Side-chain replacements in a nanobody designed against FlgN

The target is the FlgN protein from Butyrivibrio, possibly a single domain of it: MSEAVNYLQVLSESLDKKIDILKQLEALTAAQKEIIDKGEFDEEAFNDNVDSKAALIDELEKLDTGFQILYDNIKNQIEGNKDRYKQEIAALQVKIKTITDLSLALQVAEQRNNVIVRNRFNSIRKDVYQAKKNREVASNYYKSMNNISSQSYFMDKKK

The starting nanobody, numbered sequentially along its chain, is: QVQLVETGGGSVQAGDSLTLSCAASERIFSDGASGWYRQVPGKEREPVAALFFGDIIRNYADSVEGRFTISRDNAKNTMYLRMSSLKPEDTAVYYCAAGKYSLNITGYPYWGQGTQVTVSS

This is the structural model for those sequences.
Amino acid sequence: MSEAVNYLQVLSESLDKKIDILKQLEALTAAQKEIIDKGEFDEEAFNDNVDSKAALIDELEKLDTGFQILYDNIKNQIEGNKDRYKQEIAALQVKIKTITDLSLALQVAEQRNNVIVRNRFNSIRKDVYQAKKNREVASNYYKSMNNISSQSYFMDKKK
Amino acid sequence: QVQLVETGGGSVQAGDSLTLSCAASERIFSDGASGWYRQVPGKEREPVAALFFGDIIRNYADSVEGRFTISRDNAKNTMYLRMSSLKPEDTAVYYCAAGKYSLNITGYPYWGQGTQVTVSS
Repeated sequence: MSEAVNYLQVLSESLDKKIDILKQLEALTAAQKEIIDKGEFDEEAFNDNVDSKAALIDELEKLDTGFQILYDNIKNQIEGNKDRYKQEIAALQVKIKTITDLSLALQVAEQRNNVIVRNRFNSIRKDVYQAKKNREVASNYYKSMNNISSQSYFMDKKK
Repeated sequence: QVQLVETGGGSVQAGDSLTLSCAASERIFSDGASGWYRQVPGKEREPVAALFFGDIIRNYADSVEGRFTISRDNAKNTMYLRMSSLKPEDTAVYYCAAGKYSLNITGYPYWGQGTQVTVSS
């Protein structure tokens, strides 16, 4: 009993860290837009931004793996006893809703920046375009963000 | 590569019910997180309903809570969205999404192509 509550508390703290990382990624993605929208491109600021995002994305992926391990340890106990852990489950549900909203907002911001980079750098500064794309190919984060990209691309082509 | 295919969309009147289905090419719904999203042309895609931790956590958008029910049939590898008391503002393309982890924190890697739901007043 107390062991399951301890696992649920660690899961909740992991979600708090995830929320914080997603907020930082949102801020860095907005900052990236300012860098790639400027008439005079600051390559050093862009590279620093990309590196800062990569470090946060690495942390995010570690949290996802750790979260799954914790859940796997307790899933059967919780599935059989939902009423016993109702308060802890409700706290997780609130945080998951926040993460869902942040993740979707972040997807939109990432896709906006992809369009800007393609439109402004693909022909003039291919190194900038290719460096951004190379980082996206290697990361599960960007694979997830770019799946919604096909839907945004489809919507952009409709009307 | 997991393929998701939505069916069950169509045109209905306000107050009617519809049930959407999302069939997966691989077993994914019993172990992973999944959900429904919708998009009105010109607007951002929004979450509608989701399942996490198997089905321990069921999240709904405020605008659909009490009217929509997410469920799954693991034997058929299919997820459902039962929509009742439909309103014209529910008109959208509906997408299903899924991931292999019980909580896909960064978004879902697998998405369907969408099915249109149109609700006339």

All structures and effects on binding described here are computed rather than measured.

1. The first trial changes binder tyrosine 101 to phenylalanine in CDR3, and predicted binding moves in neither direction. Tyr101 rests against target Gln68, and Phe101 keeps that contact while also reaching Asp64 and Thr65. The hydroxyl seems dispensable in this pose, but its removal brings no advantage and the starting design stays.

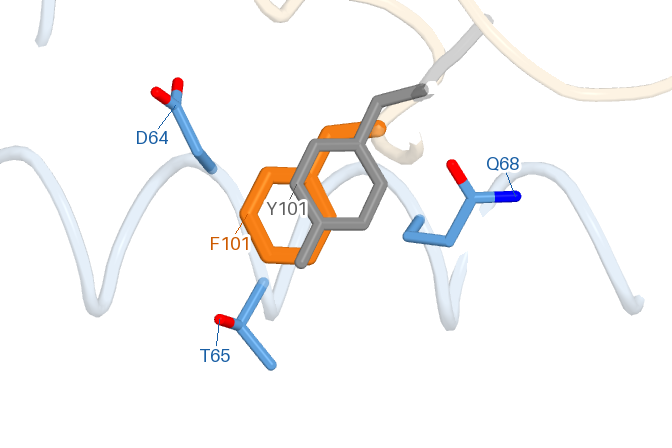
Binder tyrosine 101 (gray) to phenylalanine (orange), with target Asp64, Thr65 and Gln68 (blue). The close-ups each come from a single predicted structure, whose polar contacts are dashed; the text goes by what most predictions agree on, which may be fewer bonds.

2. In this model, changing binder phenylalanine 53 to tyrosine in CDR2 appears to weaken binding. Phe53 lies against a hydrophobic patch formed by target Phe67, Tyr71 and Leu92. Tyr53 keeps Tyr71, adding a backbone hydrogen bond to it, and reaches Leu11, but leaves Phe67 and Leu92. The patch probably accommodates the added hydroxyl poorly, and the replacement is dropped.

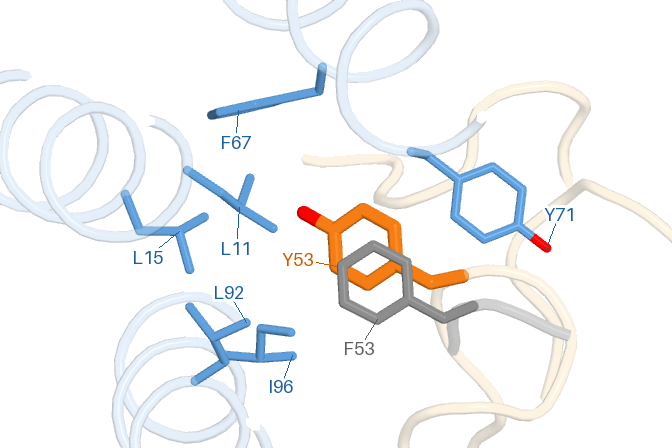
Phenylalanine 53 to tyrosine, with target Leu11, Phe67, Tyr71 and Leu92.

3. For binder phenylalanine 53 to leucine, the prediction is that binding goes up. Leu53 gives up target Leu92 but retains Phe67 and Tyr71, and its backbone forms a hydrogen bond to Tyr71. Tyrosine makes that bond too, so the likelier explanation is the fit of a smaller, flexible hydrophobic side chain. This becomes the best design so far.

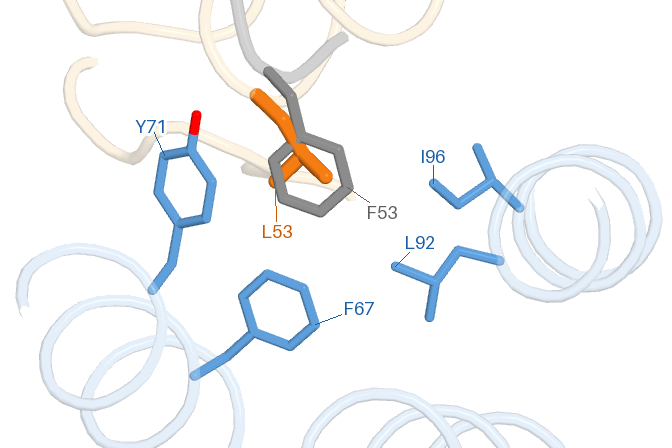
Phenylalanine 53 to leucine, with target Phe67, Tyr71, Leu92 and Ile96.

4. The replacement of binder glycine 107 to lysine in CDR3 is classed as reducing predicted affinity. Gly107 only grazes target Asn140 and Ser144, whereas Lys107 lies along the target from Ser152 to Asp156 and hydrogen-bonds to the Met155 backbone. The binder also moves, separating its Arg45 from target Ile148 and its Ile105 from target Lys18. The new contacts apparently fail to repay this rearrangement, and glycine stays.

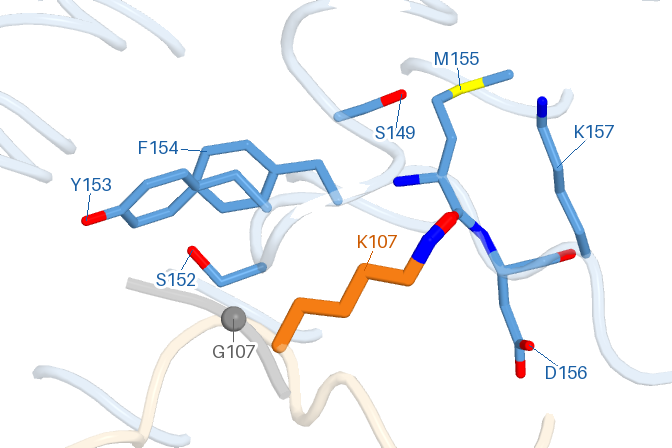
Glycine 107 to lysine, with the target stretch from Ser152 to Lys157.

5. Binder isoleucine 105 to glycine and tyrosine 108 to histidine are tried together in CDR3, and predicted binding moves downward. Gly105 lacks the side chain that Ile105 sets against target Lys18 and Ile99, while His108 loses the faint contacts of Tyr108. In the altered pose, binder Ser102 also loses its hydrogen bonds to target Gln68. Lost hydrophobic packing and a looser loop are plausible causes, but the two replacements cannot be separated. Neither is kept.

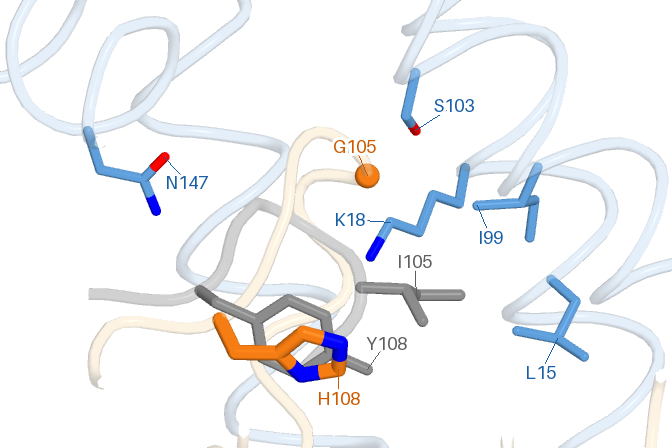
Isoleucine 105 to glycine and tyrosine 108 to histidine, with target Lys18, Ile99, Ser103 and Asn147.

6. Changing binder leucine 53 to phenylalanine, glycine 54 to arginine and isoleucine 57 to leucine, all in CDR2, appears to leave the modelled binder worse at binding. Phe53 adds target Ile96 to the leucine's contacts, and Leu57 meets the same Ile89, Leu92 and Gln93 as Ile57. Arg54 gains a salt bridge with target Glu79 and a hydrogen bond to Asn76, but brings its positive charge close to Lys75. That repulsion may contribute, although undoing trial 3 could suffice. All three are discarded.

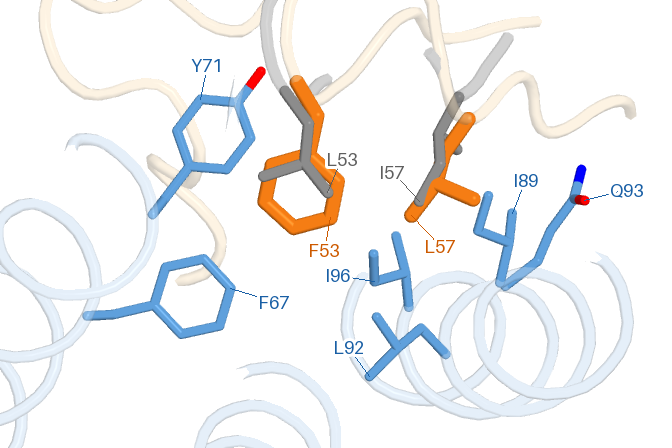
Isoleucine 57 to leucine and leucine 53 to phenylalanine, with target Phe67, Tyr71, Ile89, Leu92, Gln93 and Ile96.

7. For binder serine 102 to threonine in CDR3, the prediction is that binding stays flat. Ser102 hydrogen-bonds to target Gln68 through both backbone and side chain, and touches Tyr71. Thr102 loses the side-chain bond but adds packing against Phe67 and Gln68. The exchange seems roughly even, and serine remains.

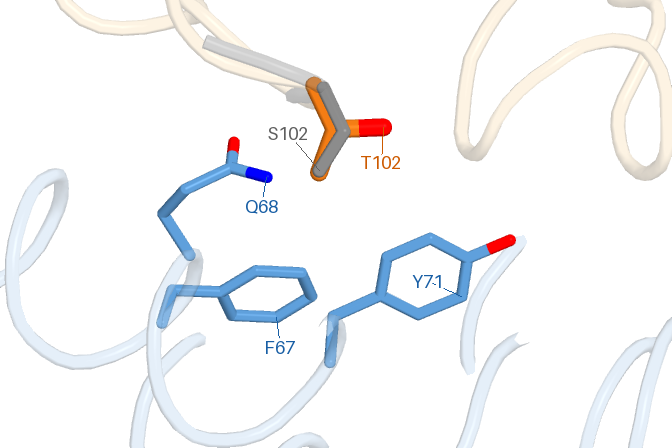
Serine 102 to threonine, with target Phe67, Gln68 and Tyr71.

8. Binder leucine 53 to arginine is classed as strongly reducing predicted affinity. Leucine sits against the rings of target Phe67 and Tyr71, whereas with arginine the complex cannot be placed reliably, so no new contacts can be described. Burying a long, charged side chain in this hydrophobic patch would presumably be costly. Leucine is retained.

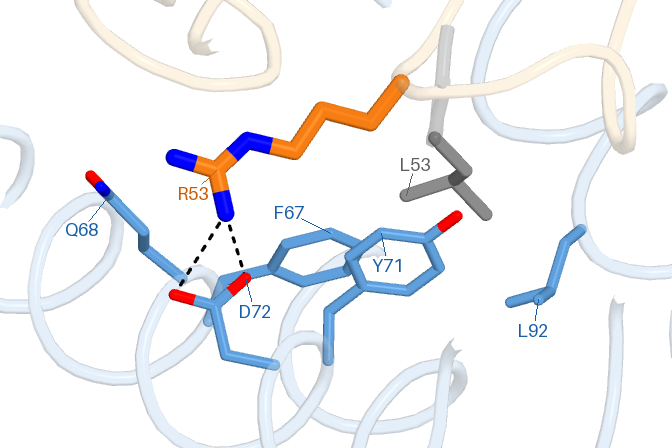
Leucine 53 to arginine, with target Phe67, Gln68, Tyr71, Asp72 and Leu92.

9. With binder asparagine 104 to glutamine in CDR3, predicted binding moves upward. Asn104 hardly reaches target Asp64, while Gln104, one methylene longer, rests against it. Elsewhere, binder Lys100 gains a salt bridge with target Glu136 and binder Leu103 meets target Leu15, although a few other contacts lapse. The added reach plausibly seats the loop better, and Gln104 joins Leu53 in the best design so far.

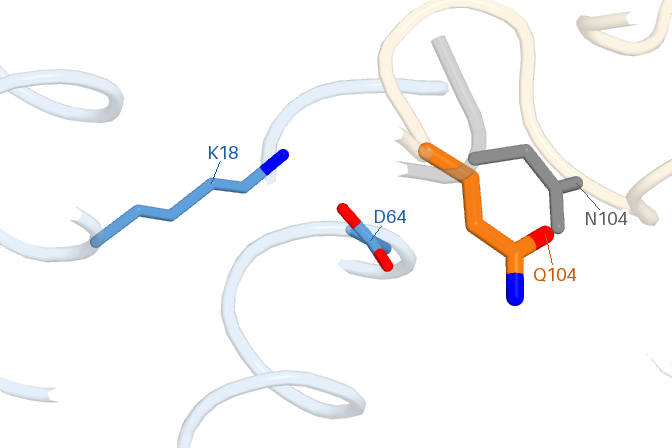
Asparagine 104 to glutamine, with target Lys18 and Asp64.

10. In this model, binder isoleucine 56 to valine in CDR2, together with glycine 107 to lysine, appears to improve binding. Val56 keeps the isoleucine's contacts with target Ile78, Glu79, Lys82 and Ile89. Lys107 lies against target Ser152, and the glycine's backbone bond to Ser144 disappears. The binder settles differently, with new hydrogen bonds from its Gly54 backbone to target Glu79 and its Asn59 to target Thr100. Given trial 4, the lysine's effect may depend on Val56 or Gln104, but neither new replacement can be credited alone. Both are carried forward.

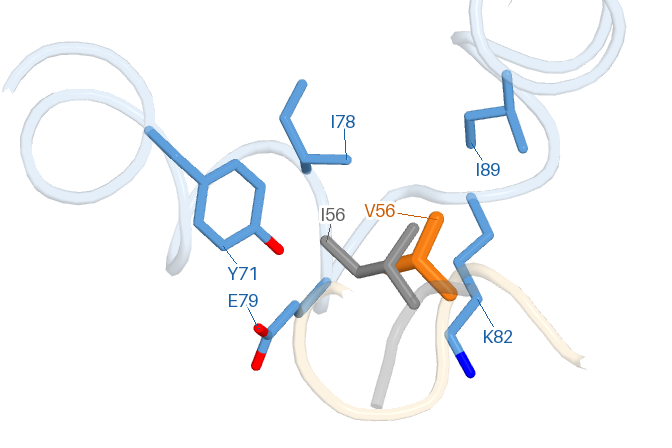
Isoleucine 56 to valine, with target Ile78, Glu79, Lys82 and Ile89.

11. For binder leucine 103 to phenylalanine in CDR3, the prediction is that binding falls sharply. Leu103 touches target Phe67 and Ile96, with a backbone bond to Gln151, whereas Phe103 turns to Leu11, Leu15 and Lys18. The pose changes, and binder Asn59 and Ile105 both lose target Thr100. With the loop in its present form, the larger ring seems to disturb its neighbours, and the replacement is not kept.

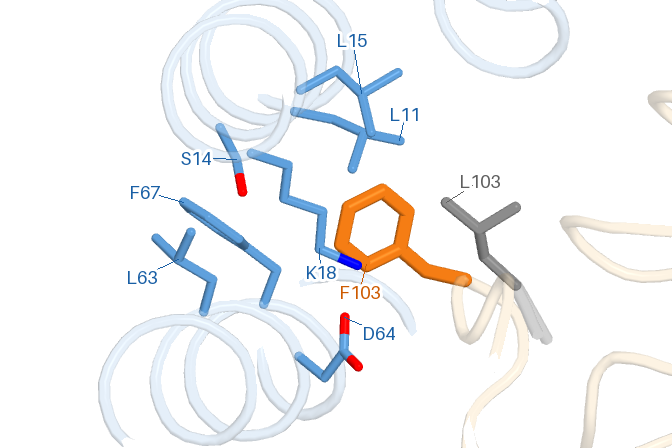
Leucine 103 to phenylalanine, with target Leu11, Leu15, Lys18 and Phe67.

12. Binder tyrosine 101 to phenylalanine, tried on the present background, is classed as strongly reducing predicted affinity. Tyr101 now touches target Ser150 as well as Gln68, and Phe101 retains only Gln68. The binder shifts, losing its contacts from Asn59 and Ile105 to target Thr100 and from Thr106 to target Ser152. The contrast with trial 1 suggests that the hydroxyl matters only in certain poses, though one lost local contact hardly explains so large a fall. Tyrosine stays.

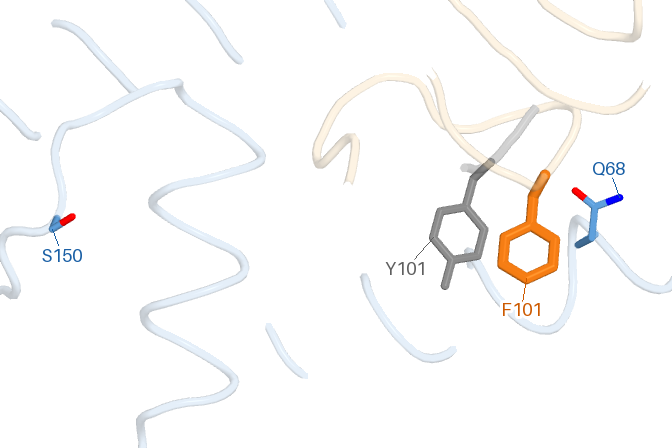
Tyrosine 101 to phenylalanine, with target Gln68 and Ser150.

13. Binder leucine 53 to phenylalanine, this time alone, sends predicted binding steeply downward. Phe53 touches target Leu11 and Tyr71, but loses the leucine's contact with Phe67 and its backbone bond to Tyr71. As the binder moves, its neighbouring Gly54 also loses the bond to target Glu79. In agreement with trial 3, the patch appears to suit leucine better than a rigid ring, and leucine remains.

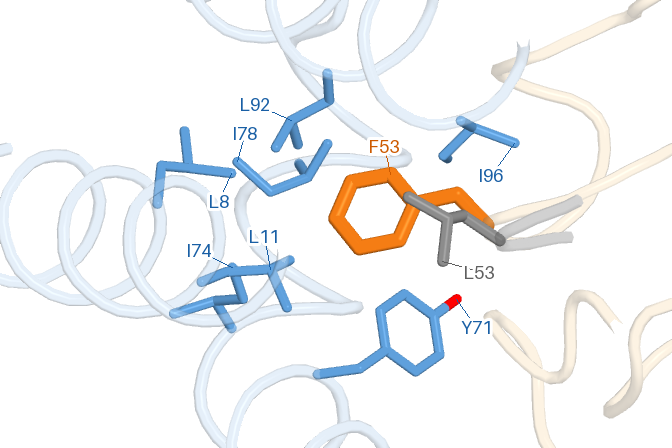
Leucine 53 to phenylalanine, with target Leu11, Tyr71, Leu92 and Ile96.

14. Changing binder phenylalanine 52 to tyrosine in CDR2 appears to leave the modelled binder much worse at binding. Both rings lie against target Ile96, so the local contact does not explain the result. The pose changes, however, and binder Leu53 leaves target Phe67, while binder Gly54 and Asn59 lose hydrogen bonds. A hydroxyl beside this hydrophobic surface may unsettle CDR2. Phenylalanine is retained.

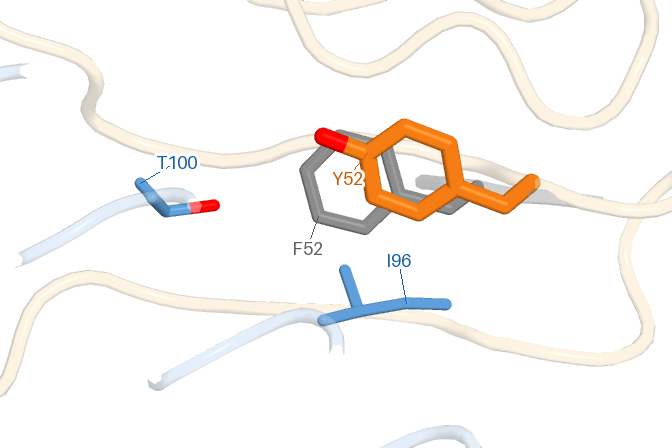
Phenylalanine 52 to tyrosine, with target Ile96 and Thr100.

15. For binder leucine 103 to phenylalanine, proline 109 to alanine and tyrosine 110 to glutamate, combined in CDR3, the prediction is that binding goes up. Phe103 gives up target Ile96 and Gln151 but keeps Phe67 and adds Lys18 and Asp64. Positions 109 and 110 make no lasting target contact before or after. In the new pose, binder framework residues Tyr37, Glu44 and Pro47 meet target Leu104, Val108 and Thr100, respectively. Since Phe103 alone fares badly in trial 11, one or both accompanying replacements probably act indirectly, perhaps by letting the loop reshape around the ring. All three enter the best design so far.

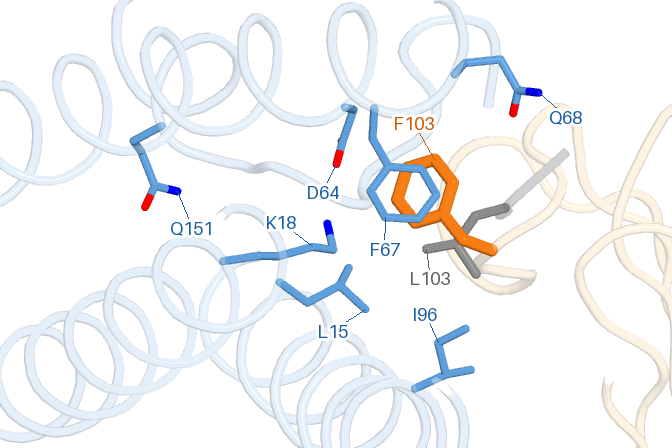
Leucine 103 to phenylalanine, with target Lys18, Asp64, Phe67, Ile96 and Gln151.

16. Binder leucine 53 to isoleucine is classed as strongly reducing predicted affinity. Ile53 keeps target Tyr71 and adds Phe67, but loses the backbone hydrogen bond to Tyr71. Binder Val56 also leaves target Ile78, and binder Tyr37 leaves target Leu104. The two side chains are isomers, so shape is the likely cause, with isoleucine's branch next to the backbone perhaps constraining CDR2. The replacement is dropped.

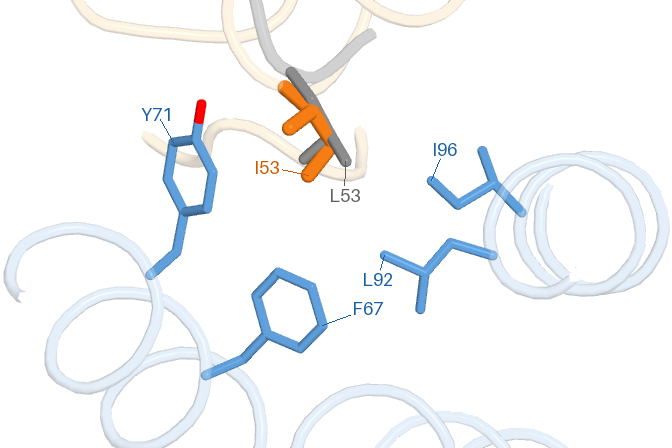
Leucine 53 to isoleucine, with target Phe67, Tyr71, Leu92 and Ile96.

The best design overall comes from trial 15 and carries Leu53, Val56, Phe103, Gln104, Lys107, Ala109 and Glu110. Its interface is modelled with confidence, and it is predicted to bind far better than the starting nanobody. Its sequence is: QVQLVETGGGSVQAGDSLTLSCAASERIFSDGASGWYRQVPGKEREPVAALFLGDVIRNYADSVEGRFTISRDNAKNTMYLRMSSLKPEDTAVYYCAAGKYSFQITKYAEWGQGTQVTVSS

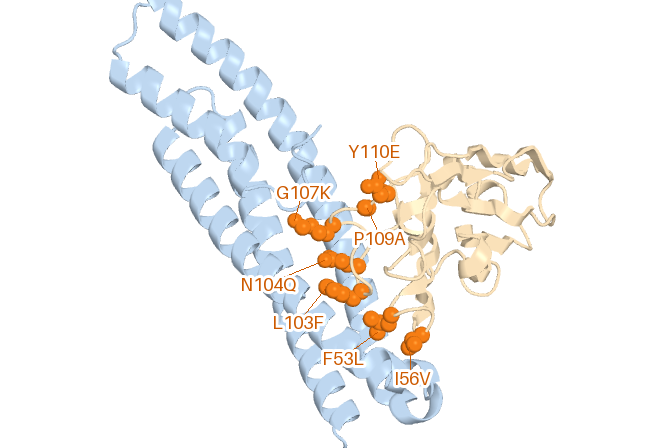
The final complex, with the target pale blue, the binder pale orange and the side chains that differ from the start as orange spheres.

The predictions favor a binder that covers the target's hydrophobic helical surface with closely fitted CDR2 side chains: phenylalanine at 52 against target Ile96, leucine at 53 against Tyr71, and aliphatic residues at 56 and 57 against Ile78, Ile89 and Leu92. Polar contacts border this patch, with binder Asp55 and Asp62 pairing with target Lys82 and Lys97, and binder Asn59 bonding to target Gln93.

In CDR3, they favor tyrosine at 101 and a small hydroxyl-bearing residue at 102 beside target Gln68, a hydrophobic side chain at 103 against Phe67, and glutamine at 104, which in the final model bonds to Lys18, Asp64 and Tyr153. Binder Lys107 ends up paired with target Glu61 and lying against Tyr153 and Phe154. Both Phe103 and Lys107 are favored only in combination with other replacements, so neither should be assumed to transfer alone.

The predictions disfavor an aromatic, charged or beta-branched residue at binder position 53, an added hydroxyl at 52, removal of the hydroxyl at 101 once the loop has been remodelled, and glycine at 105 combined with histidine at 108. Throughout, a new contact is worth judging by what it displaces elsewhere in the interface.